The surface this binder covers is a patch of short helices and connecting loops on a glycosyltransferase 61 catalytic domain-containing protein from Gloeocapsopsis dulcis. The helices display leucine, isoleucine and phenylalanine side chains alongside glutamates, while the loops supply glycines, arginines and other polar groups. Against it sits an 83-residue minibinder that makes contact through three helices and its loops, including an acidic one between the second and third helices.

The target sequence: MFISRRKAGGRRIINENAVIATLAKFGFVSYVLEDMNLADEVKLFSQAKIVIAPHGAGLTNIIFSQNLTLIELFGLSVSPCFANLARGLGFQYGYLQCQSPHTALRYHDSDMIVDTIQLNKLLVQMLTSS

The starting binder: SFSASDLYKAMKANGIDIKKARDGLMKFYESIKDSDDDDFGDDDKDLEKLAAIVSIVAAMSSQEGGDPEELAEFEELFKLLSQ

Predicted starting complex, target first:
């Protein structure tokens, strides 16, 4: 699954349509968590095998997952907190730090431009090393 | 939005592994306790849910013979998430 933050205030993917198109080749479906109730979120994450998402509190939902690979996307700032959550849950973890159109003033909330070639490579690597 | 009661029921029905949830949340806390913690929390719904999950995991862990130091750390994590 891919988590869209298009309705959020920050940490959004500027080239989201290109990312969705790239991930659709692997059978990924995109979701906006703000559009979902608790029961639907729990069911979604309980069935998920791979989550690709921007850094954000929505990643807390991996607590409902069984056997997960998490790929976290960052702009200007990288934080280990969801890597550590995933590790404690026994899940696989990878990340990309992406380019951002933002200045240092928006460091924590920076939007990102995802390199879809790098994302594709990381995804294939993680799928083949499990 | 959600209710804490519905969240508790979902966690029980989903059969979450309390030991793994505890370990994951403690590692999460260790990575944010001494840093600026603004960098993930712009969605109040998800922060509220995380705080409730922390409270529920702390309660379930205590019933299984929880470590007092660990319970104190869960309480600190709850405070961080609730501000």
């Amino acid at each position: 699954m891919f988590i869209s933050r298009r309705k959020a205030g920050g940490r959004r993917i500027i080239n989201e349509n290109a990312v969705i198109a790239t991930l659709a080749k692997f059978g990924f479906v995109s979701y906006v968590l703000e559009d979902m109730n608790l029961a639907d979120e729990v069911k979604l994450f309980s069935q998920a095998k791979i989550v690709i998402a921007p850094h954000g509190a929505g990643l807390t939902n991996i607590i409902f997952s069984q056997n997960l690979t998490l790929i976290e996307l960052f702009g200007l700032s990288v934080s280990p907190c969801f890597a550590n959550l995933a590790r404690g849950l026994g899940f696989q973890y990878g990340y990309l730090q992406c380019q951002s159109p933002h200045t240092a003033l928006r460091y924590h909330d920076s939007d990102m431009i995802v390199d879809t070639i790098q994302l594709n490579k990381l995804l294939v690597q993680m799928l083949t090393s499990s | 939005s959600f209710s804490a009661s519905d969240l508790y029921k979902a966690m029980k029905a989903n059969g979450i592994d309390i030991k793994k949830a505890r370990d994951g949340l403690m590692k999460f806390y260790e990575s944010i306790k001494d840093s600026d913690d603004d960098d993930f929390g712009d969605d109040d719904k998800d922060l509220e849910k995380l705080a409730a999950i922390v409270s529920i995991v702390a309660a379930m862990s205590s019933q299984e013979g929880g470590d007092p130091e660990e319970l104190a750390e869960f309480e600190e994590l709850f405070k961080l998430l609730s501000q």

All structures and binding effects described here are computed, not measured. Each candidate adds mutations to the incumbent, the best design so far, and those mutations are carried forward only if the candidate comes out ahead.

## Candidate 1: K49N

K49N, in the binder's third helix, is predicted to weaken binding. The lysine forms a salt bridge with target E41, hydrogen-bonds to N61 and lies against L38. The shorter, neutral asparagine only grazes L38 and E41, so losing that polar attachment is a likely cause.

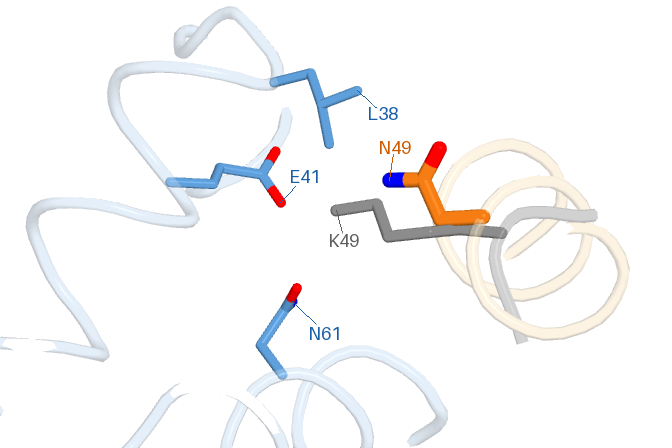
K49N beside target L38, E41 and N61, with the old side chain in gray, the new one in orange and target residues in blue. In every panel, a dashed line is a polar contact in that particular model; the discussion ignores those that don't recur across predictions.

## Candidate 2: L25K and D46L

Together, L25K and D46L come out far behind in the prediction, and the binder cannot be placed reliably. Binder L25, on the second helix, lies near the target's hydrophobic I63 and L85. Binder D46, on the third, rests against target A57 and G58 and hydrogen-bonds to the G58 backbone. Leucine would remove its repulsion with target E41 but also that bond. Either mutation could be responsible.

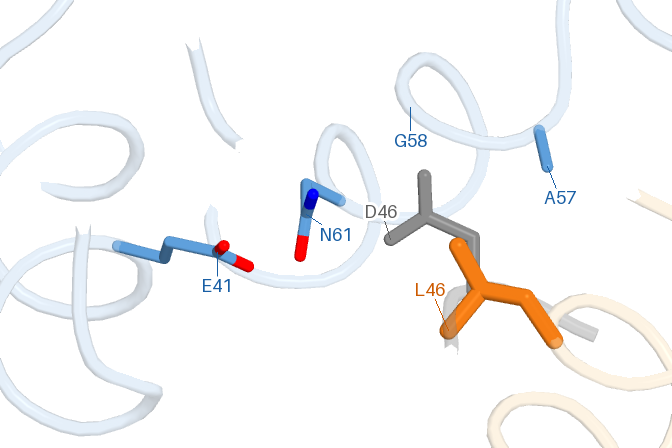
D46L with target E41, A57, G58 and N61.

## Candidate 3: K20Q

K20Q, on the second helix, is predicted to strengthen binding and becomes part of the incumbent. Where lysine leans on target L89, glutamine hydrogen-bonds to Q66 and to the backbone of I63 and S65. An amide can both donate and accept hydrogen bonds, which probably suits this exposed backbone. The binder also shifts, bringing its A10 against target A39 and V42.

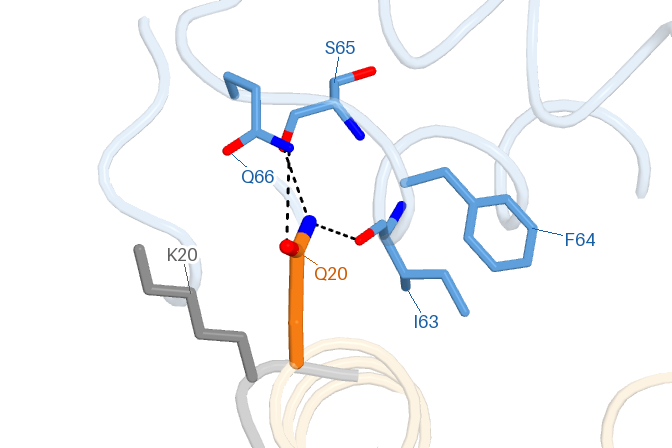
K20Q near target I63, F64, S65 and Q66, with the old binder laid onto the new pose.

## Candidate 4: G41L

The prediction is about level for G41L, in the acidic loop, so the incumbent stays. Glycine only brushes target R11 and D109, and leucine finds no lasting partner. Nearby, binder D43 gains a salt bridge to target R11 while binder D46 loses one to target R5, changes that may offset each other.

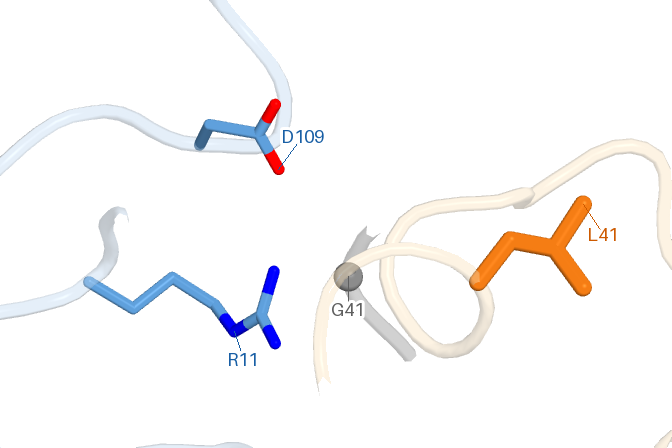
G41L with target R11 and D109.

## Candidate 5: G41L and K49P

Pairing G41L with K49P is predicted to weaken binding greatly. In the incumbent, binder K49 forms a salt bridge with target E41 and hydrogen-bonds to the backbone of L33 and M36. Proline keeps only a contact with target L38, and the binder moves. Since G41L alone is neutral, proline is the likely cause: it removes those polar links and tends to disrupt helices.

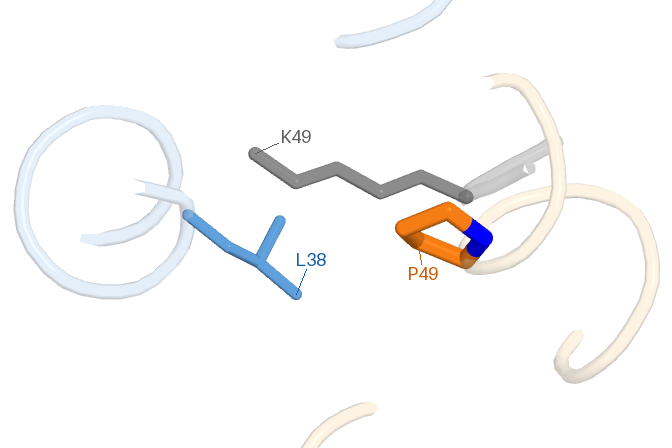
K49P beside target L38, with the old binder laid onto the new pose.

## Candidate 6: F28Q and D38T

With F28Q and D38T, the design falls far behind in the prediction. Binder F28, on the second helix, nestles among target T60, F82 and L85, whereas glutamine reaches only L85 in a shifted pose. In the binder's loop, D38 has just a faint contact with target H108 to lose. The missing ring is the more plausible cause, though this pair does not isolate it.

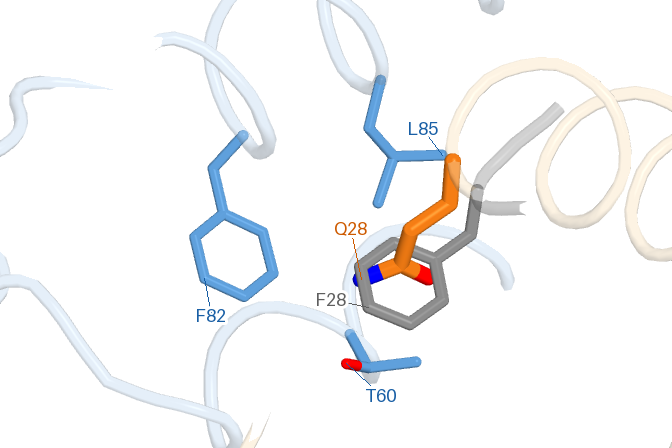
F28Q among target T60, F82 and L85.

## Candidate 7: F28W and K49G

A large loss of binding is predicted for F28W with K49G. Tryptophan touches target C81 and L85 but gives up T60 and F82, while glycine keeps none of the lysine's contacts. The binder shifts, and its Q20 loses its bonds to the target backbone. An oversized ring and a flexible glycine within a helix could both contribute.

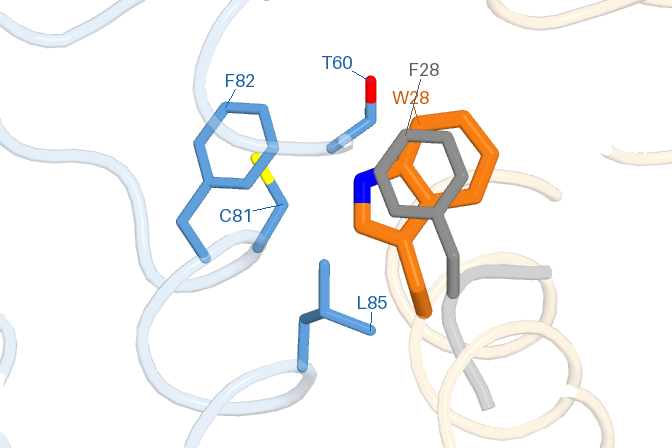
F28W with target T60, C81, F82 and L85.

## Candidate 8: I16W and K27Y

I16W and K27Y come out behind in the prediction. On the second helix, tyrosine extends the lysine's contact with target G88 to N84 and R87. In the preceding loop, however, tryptophan loses the isoleucine's hold on target F64. The pose changes and binder Q20 lets go of the target backbone, which may outweigh anything the tyrosine adds.

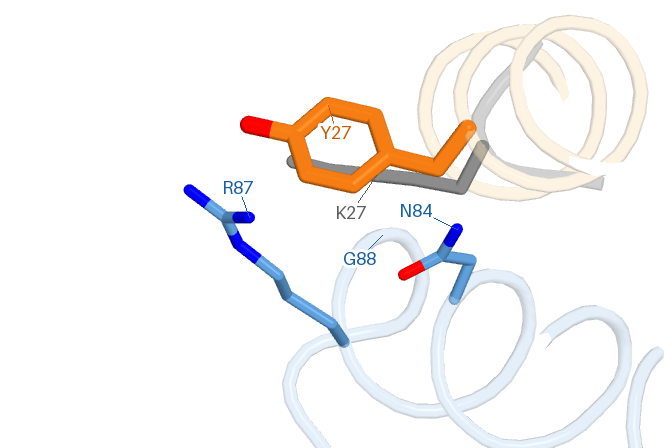
K27Y near target N84, R87 and G88, with the old binder laid onto the new pose.

## Candidate 9: S31H

S31H, further along the second helix, is predicted to weaken binding sharply. Serine sits against target C81 and hydrogen-bonds to its backbone. Histidine touches P80 and C81 without that bond, while binder F28 separates from target T60 and binder I32 from C81. The ring seems too bulky for such a close approach.

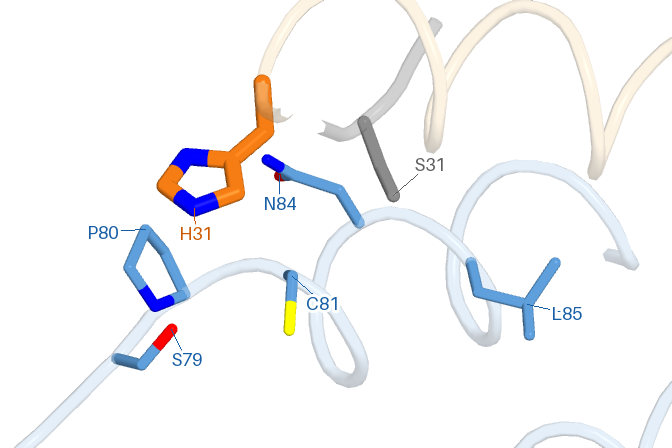
S31H with target S79, P80, C81, N84 and L85.

## Candidate 10: D6Y and D39H

The prediction puts D6Y with D39H behind the incumbent. Tyrosine, on the first helix, settles against target L38 and A39. Histidine, in the acidic loop, trades contact with target H108 for glancing approaches to R11, H55 and S79. As the binder shifts, its F2 and A10 lose target L38 and A39 respectively, so the tyrosine may simply replace existing contacts. Neither mutation's effect is isolated.

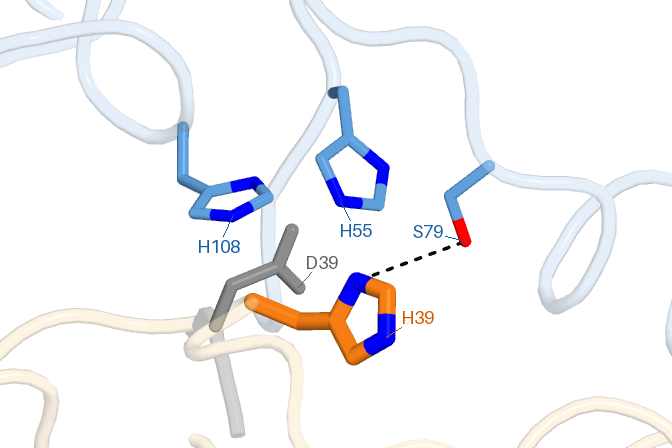
D39H near target H55, S79 and H108.

## Candidate 11: F2M and G24K

Combining F2M and G24K leaves the design far behind in the prediction. Near the binder's N-terminus, methionine preserves the contact with target L38. On the second helix, the new lysine reaches target I63 and L89 and hydrogen-bonds to the backbone of I63 and S65, just as binder Q20 loses those same bonds. Competition for that backbone is plausible, although F2M may share the blame.

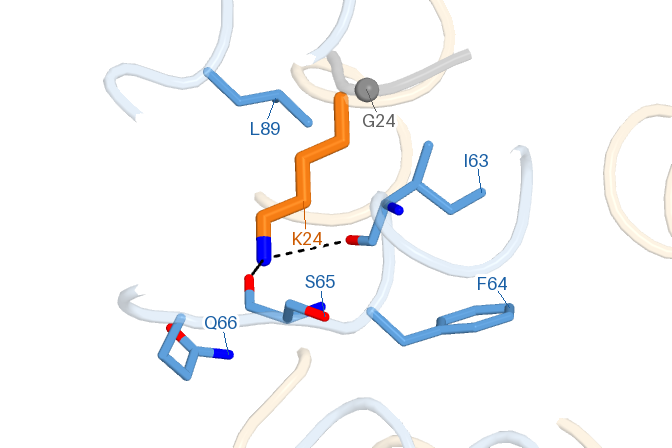
G24K with target I63, F64, S65, Q66 and L89.

## Candidate 12: M11L and G41L

M11L with G41L is predicted to weaken binding. On the first helix, L11 keeps the methionine's contact with target F64 and adds V42, but binder A10 loses V42 and binder N14 loses its hydrogen bond to target S46. Binder L41 again has no stable partner. Its neutrality alone points to M11L, whose branched side chain may unsettle its neighbours.

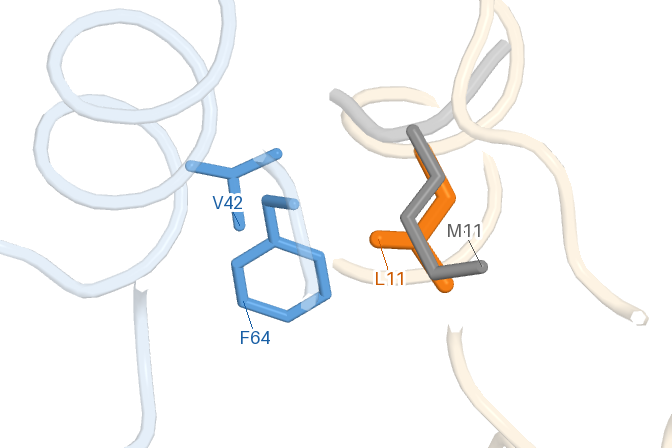
M11L beside target V42 and F64.

## Candidate 13: L25K and K27Y

L25K and K27Y, both on the second helix, finish far behind in the prediction. In the incumbent, binder L25 touches target I63 and binder K27 touches target G88. The variant has no dependable binding position, so its contacts cannot be read. Candidate 2 shares both L25K and this result, suggesting that a charge fits poorly there.

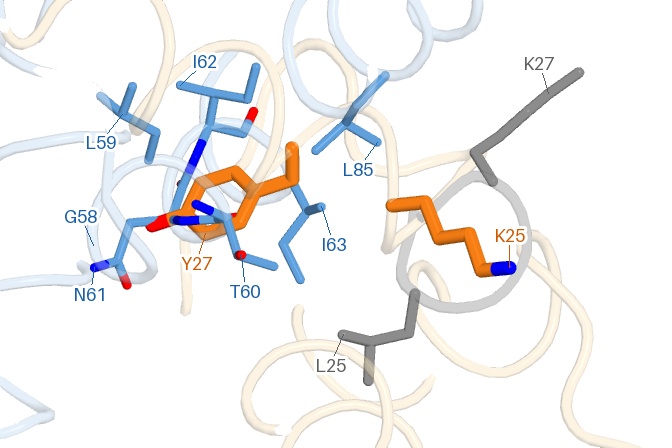
K27Y and L25K laid onto the earlier design's pose, with target residues including T60, I63 and L85.

## Candidate 14: K27I and D39H

K27I and D39H come out ahead in the prediction, and both join K20Q in the incumbent. Isoleucine keeps the contact with target G88 and adds L85, a natural partner for a hydrophobic side chain. Histidine leaves target H108 without finding a steady replacement, and elsewhere binder L7 gains target L38 and F64. Better hydrophobic packing is a reasonable explanation, but neither mutation is tested alone.

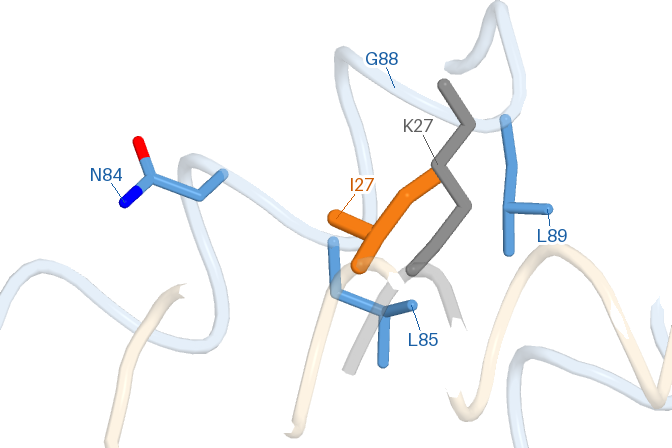
K27I with target N84, L85, G88 and L89.

## Candidate 15: F28Y and K45Y

Binding is predicted to weaken with F28Y and K45Y. On the third helix, Y45 exchanges the lysine's contact with target E34 for L33, E41, A57 and G58, and hydrogen-bonds to E41 and N61. Binder Y28 keeps target C81 and F82 but loses T60. Its hydroxyl may fit poorly, though the contacts alone do not explain why the gains at position 45 fall short.

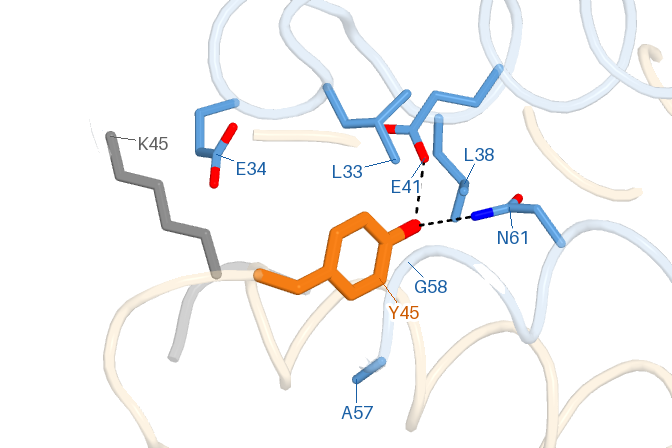
K45Y among target L33, E34, L38, E41, A57, G58 and N61.

## Candidate 16: D37E

D37E leaves predicted binding essentially unchanged and is not kept. This loop aspartate has no persistent contact, and the longer glutamate only skims target H108. Keeping the same charge at the edge of the interface appears to matter little.

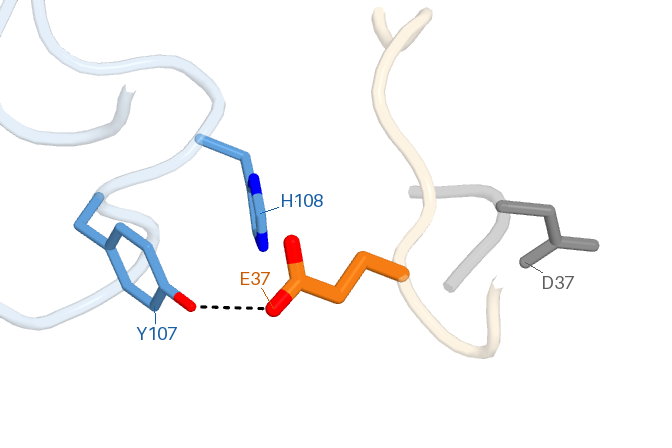
D37E near target Y107 and H108.

## Candidate 17: A10T and K49N

A10T with K49N roughly ties in the prediction, so the incumbent remains. On the first helix, threonine touches target A39 and V42 just as alanine does. Asparagine loses the lysine's salt bridge and backbone bonds, but here it rests against target L38 and hydrogen-bonds to E41. That retained link may explain the contrast with candidate 1, although A10T and the changed incumbent could also matter.

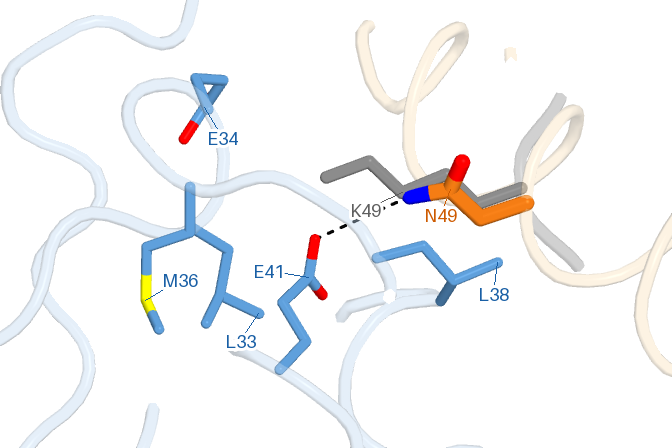
K49N with target L33, E34, M36, L38 and E41.

## Candidate 18: F28S

On its own, F28S is predicted to weaken binding greatly. Phenylalanine fits against target T60, C81 and F82, while serine scarcely reaches L85. Binder I32 also loses target C81, and binder F40 loses target H55. This single mutation suggests that the ring both fills a hydrophobic site and supports the packing around it.

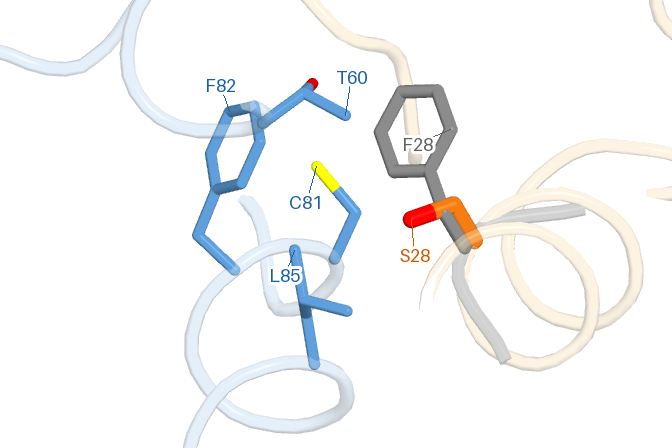
F28S among target T60, C81, F82 and L85.

## Candidate 19: L25D and I27T

The pair L25D and I27T lands far behind in the prediction. Aspartate all but loses the leucine's contact with target I63, and threonine keeps target L85 but not G88. Both make the second helix more polar where it meets hydrophobic surface. A penalty for charge at binder position 25 would fit the lysine variants too, though it is never tested alone.

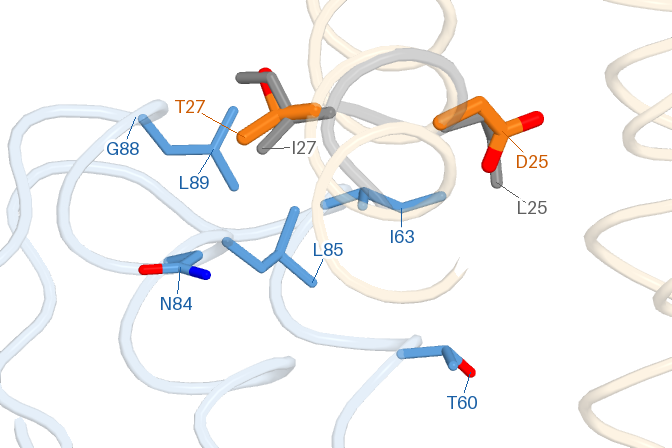
I27T and L25D with target T60, I63, N84, L85, G88 and L89.

## What the target asks of a binder

The best design overall is candidate 14, carrying K20Q, K27I and D39H. It comes out far ahead of the starting binder in the prediction, with a confidently modelled interface.

Its sequence: SFSASDLYKAMKANGIDIKQARDGLMIFYESIKDSDDDHFGDDDKDLEKLAAIVSIVAAMSSQEGGDPEELAEFEELFKLLSQ

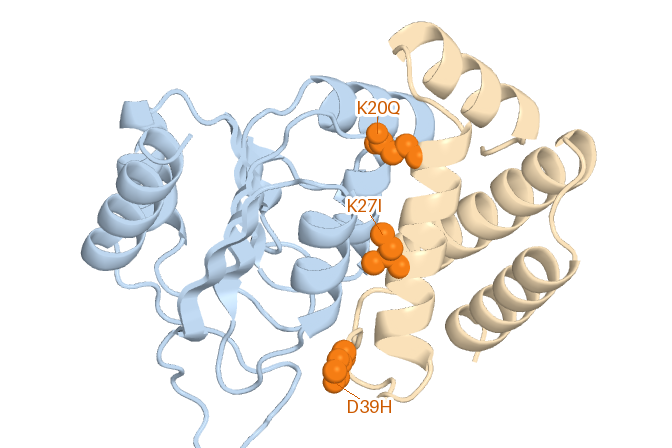
The whole final complex, with the target in pale blue, the binder in pale orange and side chains that differ from the start as orange spheres.

The predictions favor a hydrophobic face on the binder's second helix: phenylalanine at 28 against target T60, C81 and F82, leucine at 25 against target I63, and isoleucine at 27 against target L85 and G88. Every candidate that replaces F28 or L25 falls behind, even with another aromatic at 28, although only F28S isolates its position. Flanking this face, the predictions favor glutamine at 20, bonded to the backbone of target I63 and S65, and a small serine at 31 beside target C81.

The rest of the modelled interface spreads out from there. Binder L7, M11 and I16 cover target F64, binder F40 lies against target H55, G56, A57 and F82, and the binder's acidic D43 pairs with target R5 and R11. Binder position 49 appears to need a polar side chain that engages target E41, with lysine the more dependable choice.

The changes to avoid, on these predictions, are charge at binder position 25, loss of the phenylalanine at 28, bulk at 31, proline or glycine at 49, and probably a long side chain at 24 that competes with Q20. Larger residues often make new contacts while established ones disappear, and the predictions favor designs that keep the central packing and backbone hydrogen bonds together.